# Sequence edits in a minibinder against a lactose phosphotransferase system repressor

The binder covered a surface of the actinomycete lactose phosphotransferase system repressor formed by a strand near the C-terminus, the loops at either end of that strand, and an adjacent helix. The structures were modeled rather than measured, so every effect on binding reported here is a prediction.

Target sequence: MKSFARHQLILDRVALGDSILIDDLVTATGASPSTVRRDIRELEQSGHVVSLRGGAIRAEERAAELPAAMKSKINRDEKVAIARAAAAMVVEGETIYVDSGTSLTEFMVALPNIAVHVITSNTQVLGMVPRPKVTVTALGGDYLPDIGSVAGTMTDRQLEDLYFDRAFIGVTGIDADAGVTTFDIREANKKRLVQAHSRETVVLADSSKFDVVSLCRSFGLAACTVVSDRHAPVLDAAAAYVVAGS

Starting binder, 70 residues: SREELIEKAIKSAGQPPIVYPLFKKDEDGKFRYFLWYLNLETGRFEEIEVNEEELERFLKERREAEKRLQ

A model of the two together, with the target as the first chain:
Amino acid sequence: MKSFARHQLILDRVALGDSILIDDLVTATGASPSTVRRDIRELEQSGHVVSLRGGAIRAEERAAELPAAMKSKINRDEKVAIARAAAAMVVEGETIYVDSGTSLTEFMVALPNIAVHVITSNTQVLGMVPRPKVTVTALGGDYLPDIGSVAGTMTDRQLEDLYFDRAFIGVTGIDADAGVTTFDIREANKKRLVQAHSRETVVLADSSKFDVVSLCRSFGLAACTVVSDRHAPVLDAAAAYVVAGS
Amino acid sequence: SREELIEKAIKSAGQPPIVYPLFKKDEDGKFRYFLWYLNLETGRFEEIEVNEEELERFLKERREAEKRLQ
């Protein structure tokens, strides 16, 4: 694990409680005790953590407030930041797939006015007025109102003959071994077909989705780019990742 | 020059969504590091490969910028 990803893991663990033992950080990071102690020294020097008696550390009060203050002052959430970073990947002239889910609805909000063709199963997107240069084609099939999606056998038949330059995929969870997972079998099959028919696959996953294994596996992370709000060991399974955040 | 671009990107670390850290796995399974930044002259995002030291400098500047917002 690289030092920057290890530092973020340490900060995340310290933020969860009042204090944490250094031995627990050794376990969590998989790094040597000497490596973790060096990391802690660096984080102390930058004002993020404070060493305690008995081999524990806590967040420095000012550093511990930073994540909450940033969220409230920036007036945006992780989905918006992820959506903006993912939308920046789109190249003029592409045909792209835009998946169901609120993260992908935010993606459409962030998409610039460039000549791009969007094919989508996201019913919330169909209620939006697209930007003038953006064209939208809706997939047909079974309407899943609880998730704002279209899926099923008719959808799968349409996807069999379609190919995408880039697909933007939502998740219920991502896991290093199970990959992209979701609750609904029809959604999982749809995502699998899209991934197989896409030159590039971009997975939008905020940190609440890390290490979550749901009922159905769609596809593995090895051929994907993941856009997320922070580092985590699960991202090491991806071909590439972007950390979108303030 | 490369160094000038990297210095500009590091100074912009506190101003998302202008610069993002990007990580790509090579053929050997090792990650290469990039700063993925908005080129204001072209209006396009571009990437510039950085070493671990340069990435650490970017991340430190981002953390410092977050502290200054308090």

In the starting model, the binder's first strand ran along the target's strand, with backbone hydrogen bonds from Pro21, Phe23 and Lys25 to target Val243, Tyr241 and Ala239, respectively. Its second and third strands reached the target helix bearing Ala85, Ala88 and Met89, and its second helix approached the target's C-terminus. Each design was made from, and compared with, the best design up to that point, called the template. Residues belong to the binder unless identified as the target's.

Design 1. Glu66Arg left the ranking about the same. On the second helix, Glu66 had rested against target Ser246. Arginine kept that contact and added a hydrogen bond to the serine's backbone, but neither the extra bond nor the reversed charge brought a clear benefit. The starting binder remained the template.

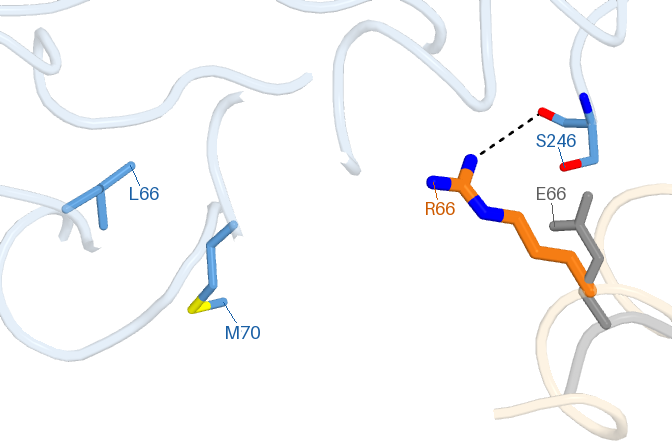
Glu66Arg beside target Leu66, Met70 and Ser246, with the old side chain in gray, the new one in orange and target residues in blue. These views use one predicted model apiece and draw its polar contacts as dashes; some don't hold up in repeat predictions, and the text doesn't count them.

Design 2. Phe23Tyr made no appreciable difference to the prediction. Tyrosine retained the backbone hydrogen bond and side-chain contact with target Tyr241, while the phenylalanine's contacts with target Phe4 and His231 disappeared. Those two appeared dispensable when an aromatic ring still lay against target Tyr241. The edit was not kept.

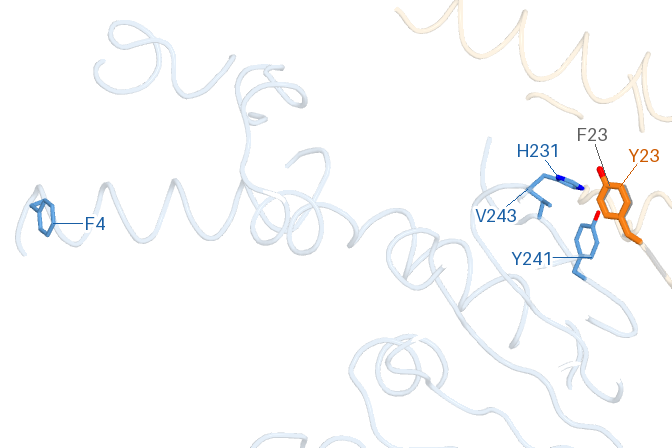
Phe23Tyr with target Phe4, His231, Tyr241 and Val243.

Design 3. Phe45Tyr ranked better. Both rings at this third-strand position lay against target Ala88, and the added hydroxyl formed no identified hydrogen bond. The binder shifted, bringing Arg44 against target Val91 and separating Trp36 from target Ala85 and Glu66 from target Ser246. The gain may have come from this reseating, since the local contact did not explain it. This design became the template.

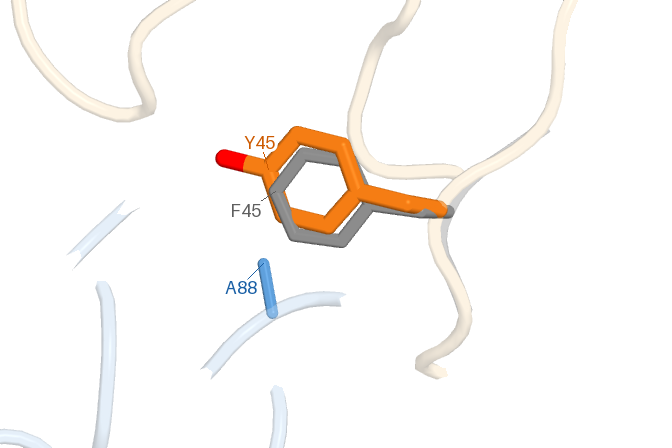
Phe45Tyr at target Ala88, with the old binder superimposed on the new pose.

Design 4. Together, Phe23Leu, Leu40Ile and Glu41Gln were predicted to weaken binding. Leu23 preserved both interactions with target Tyr241 but lost the contact that Phe23 made with target Val243 in the template. As the pose shifted, the loop carrying positions 40 and 41 left target Met1 and Lys2. Both new residues formed backbone hydrogen bonds to target Arg13, and Ile40 met target Ile20 and Asp24. Either the smaller side chain on the strand or the relocated loop could have been responsible, and none of the edits was kept.

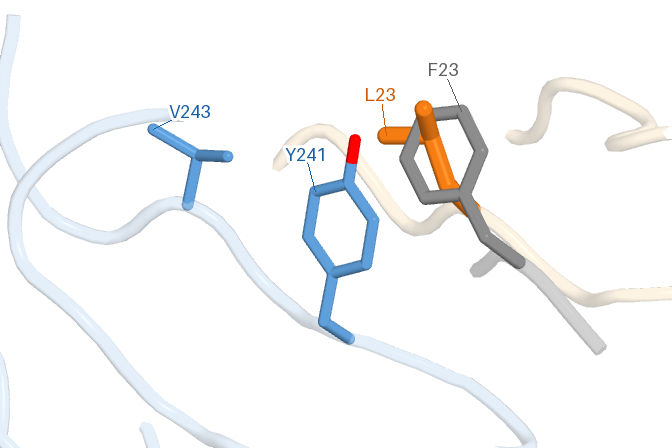
Phe23Leu next to target Tyr241 and Val243.

Design 5. The combination of Pro21Asp, Arg44Gln and Gln70Ala ranked much lower. Pro21 had contacted target Val243 and shared a backbone hydrogen bond with it, whereas Asp21 only grazed the target in a shifted pose. Position 44 lost target Val91, position 70 lost target Arg76, and Phe23 exchanged target Val243 for target His231. A carboxylate is costly to bury beside valine and may have disturbed the strand pairing, although its effect was not isolated. The template was unchanged.

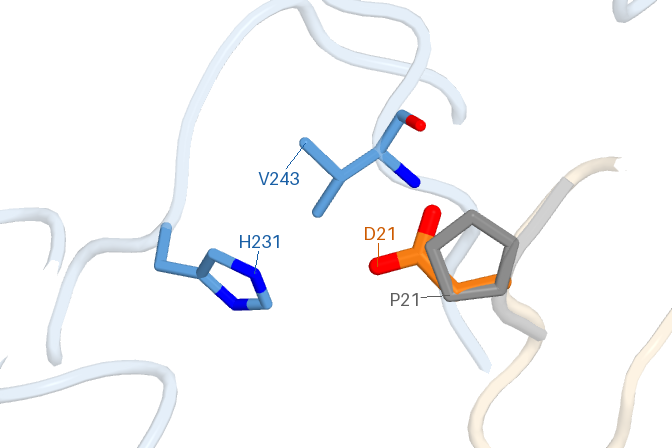
Pro21Asp near target His231 and Val243, with the old binder superimposed on the new pose.

Design 6. With Phe23Tyr, Phe31Leu and Trp36Leu, the design came out far behind in the prediction and was discarded. Tyr23 maintained the template's contacts. On the second strand, Phe31 had covered target Asp236 and Tyr241, and Trp36 had covered target Ala88 and Met89, but the smaller leucines only brushed target Tyr241 and Met89, respectively. The pose moved, and Lys25 lost its hydrogen bond to the backbone of target Ala238 and its packing against target Ala239. Since Phe23Tyr alone had been neutral in the starting binder, one or both leucines were the likelier cause.

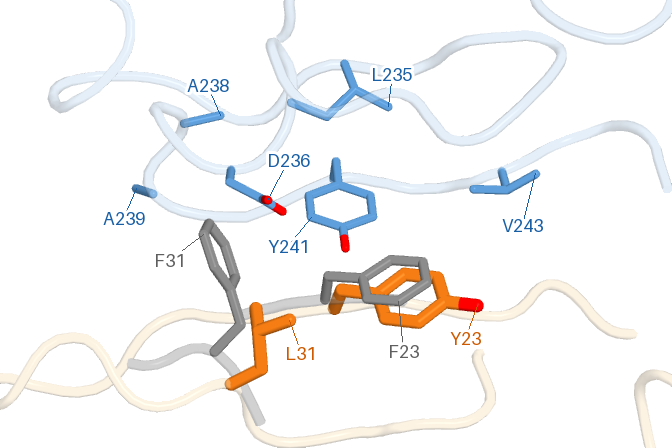
Phe23Tyr and Phe31Leu with target Leu235, Asp236, Ala238, Ala239, Tyr241 and Val243.

Design 7. The predicted effect of Leu22Tyr was strongly negative. On the first strand, Leu22 had contacted target Val242. Tyrosine touched both that residue and target Tyr241, but the binder shifted and Arg44 left target Val91. One interpretation was that the larger ring did not fit among this template's side chains without displacing the binder. Leu22 was retained.

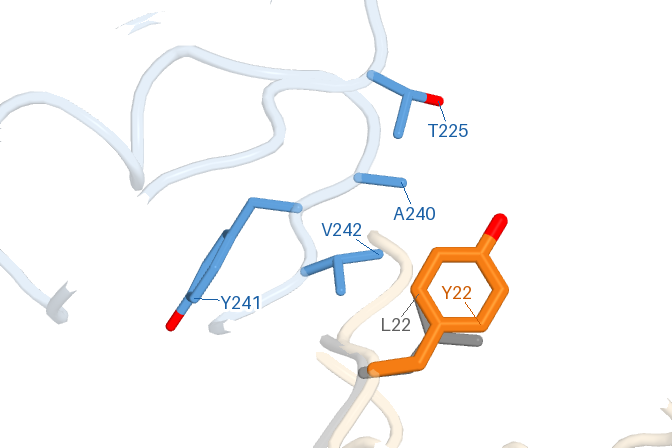
Leu22Tyr among target Thr225, Ala240, Tyr241 and Val242.

Design 8. Gly14Lys ranked far worse. Neither residue at this loop position made a steady contact with the target. Elsewhere, Trp36 regained target Ala85, Glu66 regained target Ser246, and Arg44 lost target Val91, changes that did not explain so large a decline. Glycine allows backbone angles that are unfavorable for other residues, so the loop leading to the first strand may have depended on it. The edit was dropped.

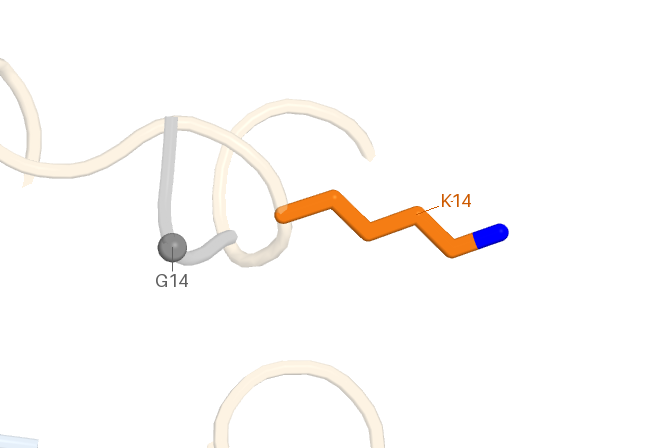
Gly14Lys, with the old binder superimposed on the new pose and no target residue close enough to be drawn.

Design 9. Arg62Ser ranked level with the template and was not adopted. The arginine, on the second helix, had donated a hydrogen bond to the backbone of target Gly245, and serine bonded to target Ser246 instead. One polar contact at the target's terminus apparently substituted for another. Arg44 again lost target Val91, this time without a penalty, suggesting that this contact mattered little.

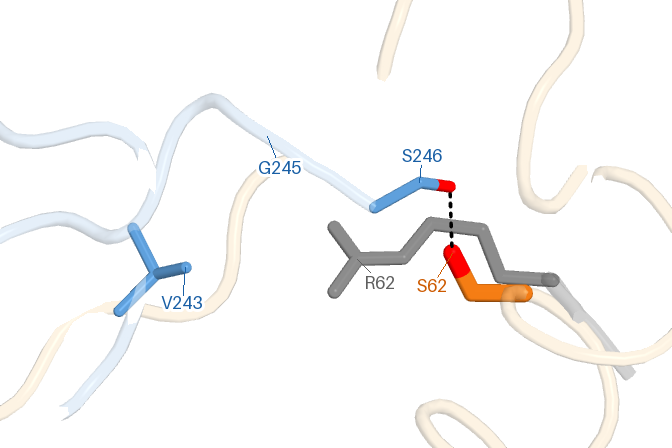
Arg62Ser near target Val243, Gly245 and Ser246.

Design 10. The prediction was essentially unchanged by Tyr33Phe. Neither ring at this second-strand position had a steady target contact, so removing the hydroxyl broke no interface bond. Glu66 gained a contact with target Ser246 and Arg44 lost target Val91. The template stayed as it was.

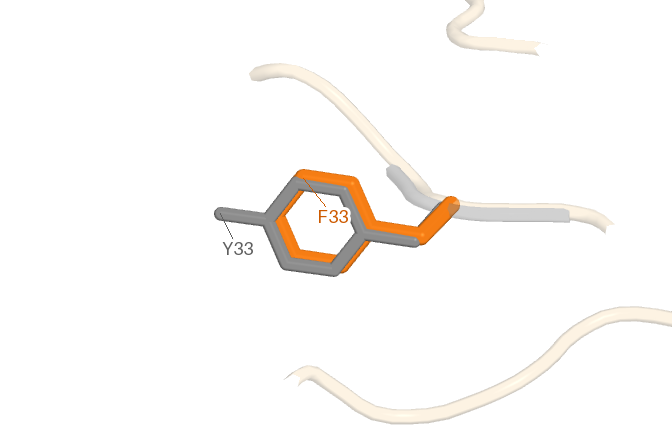
Tyr33Phe, with no target residue close enough to be drawn.

Design 11. Pro21Leu, Gly43Gln and Arg62Ser together were predicted to weaken binding greatly. Leu21 kept the backbone hydrogen bond to target Val243, but in the shifted pose neither it nor Phe23 packed against that valine. Gln43 lost the glycine's faint contacts with target Phe4 and Ala5, and Ser62 found no steady partner. Arg62Ser had been neutral alone, which pointed to the added bulk at position 21, the loss of glycine at 43, or both. None of the edits was carried forward.

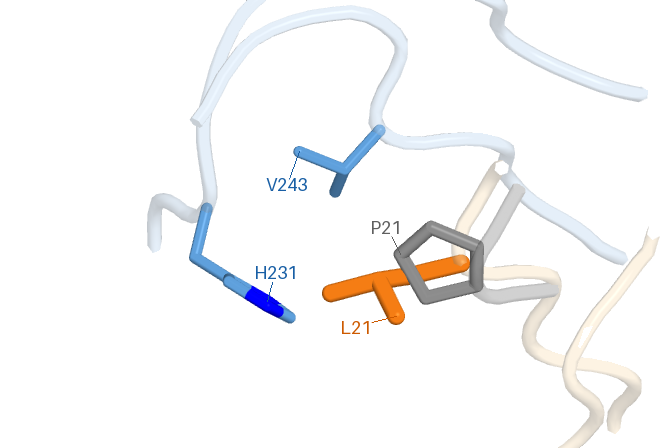
Pro21Leu beside target His231 and Val243.

Design 12. Lys25Leu ranked much lower and was set aside. The model gave no reliable placement for the binder. In the template, Lys25 had hydrogen-bonded to the backbone of target Asp236 and Ala238, and had both paired with and leaned against target Ala239. A lysine amino group can satisfy exposed backbone carbonyls at the end of a helix, which a leucine side chain cannot do. The edit probably removed an anchor at this end of the paired strands.

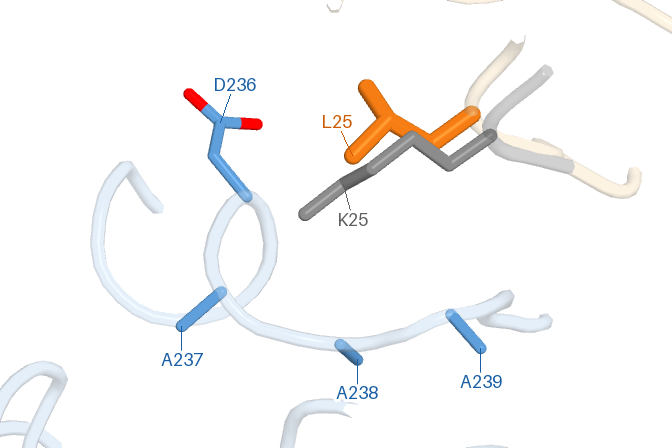
Lys25Leu with target Asp236, Ala237, Ala238 and Ala239, overlaid on the template's pose.

Design 13. Tyr20Ile also came out far behind in the prediction. Tyr20 had spanned target Ala85, Val242 and Ala244, bridging the target's helix and strand, and with isoleucine the binder's position became uncertain. These small nonpolar residues offered a surface suited to a broad ring, which the shorter, branched side chain presumably could not cover. Tyr20 stayed in the template.

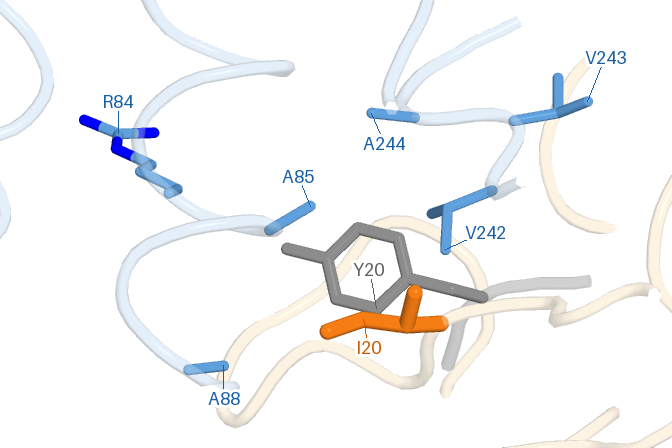
Tyr20Ile among target Arg84, Ala85, Ala88, Val242, Val243 and Ala244.

Design 14. For Phe31Leu, Trp36Leu and Leu55Ala, the predicted effect was strongly negative. Leu31 made only glancing contact with target Tyr241, Leu36 kept target Ala88 but lost target Met89, and position 55 had no steady contact before or after. The shifted pose gave Arg44 a salt bridge with target Glu92, but Tyr20 lost target Val242 and Lys25 lost the same two interactions as in design 6. These designs shared the leucines at 31 and 36, so their separate effects remained unresolved. The edits were discarded.

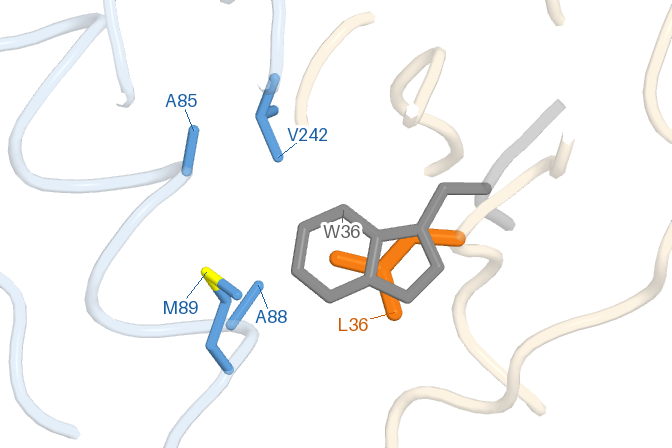
Trp36Leu facing target Ala85, Ala88, Met89 and Val242.

Design 15. Combining Leu22Lys, Arg62Glu and Glu66Arg ranked far worse, and the template was retained. No dependable pose emerged. Lys22 put a charge where leucine had met the nonpolar target Val242, and Glu62 could not replace arginine as a donor to the backbone of target Gly245. Arg66 removed the acid that, in this template's model, formed a salt bridge with target Arg76 and a hydrogen bond with target Ser246. Positions 62 and 66 had each tolerated a single edit, making Lys22 a plausible but unproven cause.

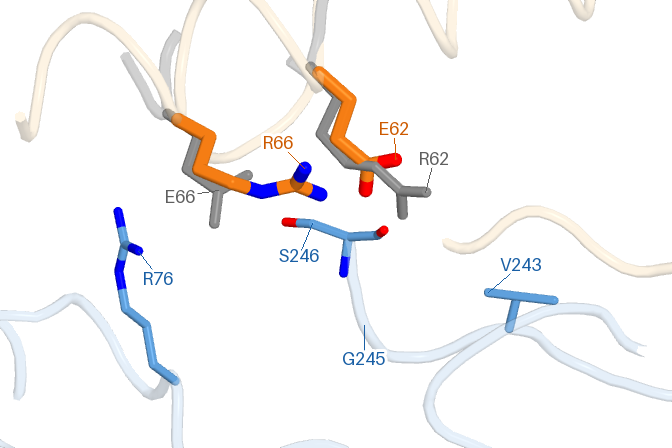
Glu66Arg and Arg62Glu with target Arg76, Val243, Gly245 and Ser246, overlaid on the template's pose.

Design 16. Phe31Lys was predicted to weaken binding and was not kept. Lysine replaced the ring's packing against target Asp236 and Tyr241 with a salt bridge to the first and a hydrogen bond to the second. The pose shifted, Phe23 gained target His231, and Lys25 again lost its bond to target Ala238 and its packing against target Ala239. That loss accompanied every replacement of Phe31, suggesting that the ring helped hold Lys25 in place and that exposed polar bonds did not compensate for its removal.

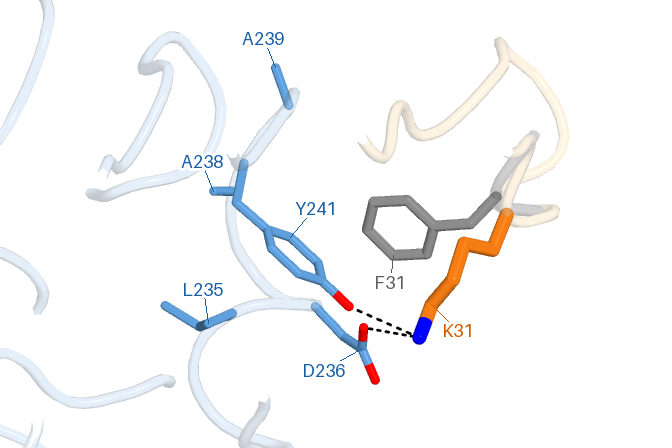
Phe31Lys with target Leu235, Asp236, Ala238, Ala239 and Tyr241.

Design 17. Ile18Asp, Pro21Ala and Trp36Leu together ranked higher. Position 18, in a loop, had no steady target contact in either form. Ala21 kept the backbone hydrogen bond to target Val243 without the proline's packing, and Leu36 gave up target Ala88 and Met89. In the shifted pose, Arg62 and Glu66 settled against target Ser246, with Glu66 also bonding to its backbone. The gain could not be assigned to one edit, but the tolerance of Leu36 here implicated Phe31Leu in designs 6 and 14. This design became the template.

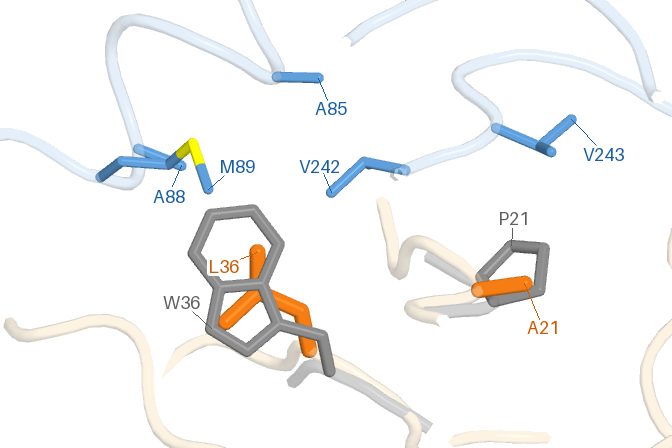
Pro21Ala and Trp36Leu with target Ala85, Ala88, Met89, Val242 and Val243.

Design 18. Leu22Tyr, made on the new template, was predicted to strengthen binding and was kept. Tyrosine preserved the contact with target Val242 and extended to target Met89. In design 7, where the same edit had ranked far worse, Trp36 had occupied that methionine. Its replacement by leucine probably made room for the tyrosine ring, although the two templates also differed at positions 18 and 21.

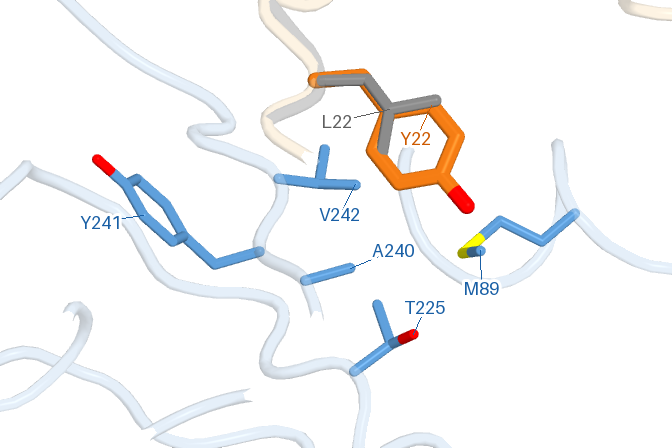
Leu22Tyr among target Met89, Thr225, Ala240, Tyr241 and Val242, with the old binder superimposed on the new pose.

Design 18 was the best overall. It carried Ile18Asp, Pro21Ala, Leu22Tyr, Trp36Leu and Phe45Tyr, ranked far better than the starting binder, and had a confidently predicted interface.

Final binder sequence: SREELIEKAIKSAGQPPDVYAYFKKDEDGKFRYFLLYLNLETGRYEEIEVNEEELERFLKERREAEKRLQ

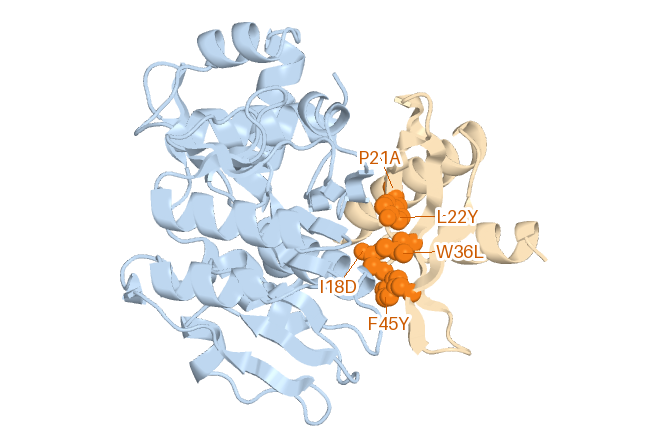
The final complex, with the target in pale blue, the binder in pale orange and the side chains that differ from the start as orange spheres.

Overall, the predictions favored a binder strand paired through its backbone with target Ala239, Tyr241 and Val243 and secured at both ends. At one end, Tyr20 laid a broad ring across target Ala85, Val242 and Ala244. At the other, Lys25 donated hydrogen bonds to the backbone of target Asp236 and Ala238, with the ring of Phe31 against target Asp236 and Tyr241. Between them, the favored residues were alanine at 21, phenylalanine or tyrosine at 23, and tyrosine at 22 covering target Met89 and Val242, the last in a template with leucine rather than tryptophan at 36. Tyrosine was preferred to phenylalanine at 45, against target Ala88, while the polar contacts from 62 and 66 to the target's C-terminus were more adaptable.

The predictions argued against replacing Tyr20 or Lys25 with an aliphatic residue, trading the Phe31 ring for a salt bridge, placing large rings at both 22 and 36, or substituting Gly14 despite its lack of target contact. Less certainly, because these edits came in combinations, they also disfavored aspartate or leucine at 21 and lysine at 22.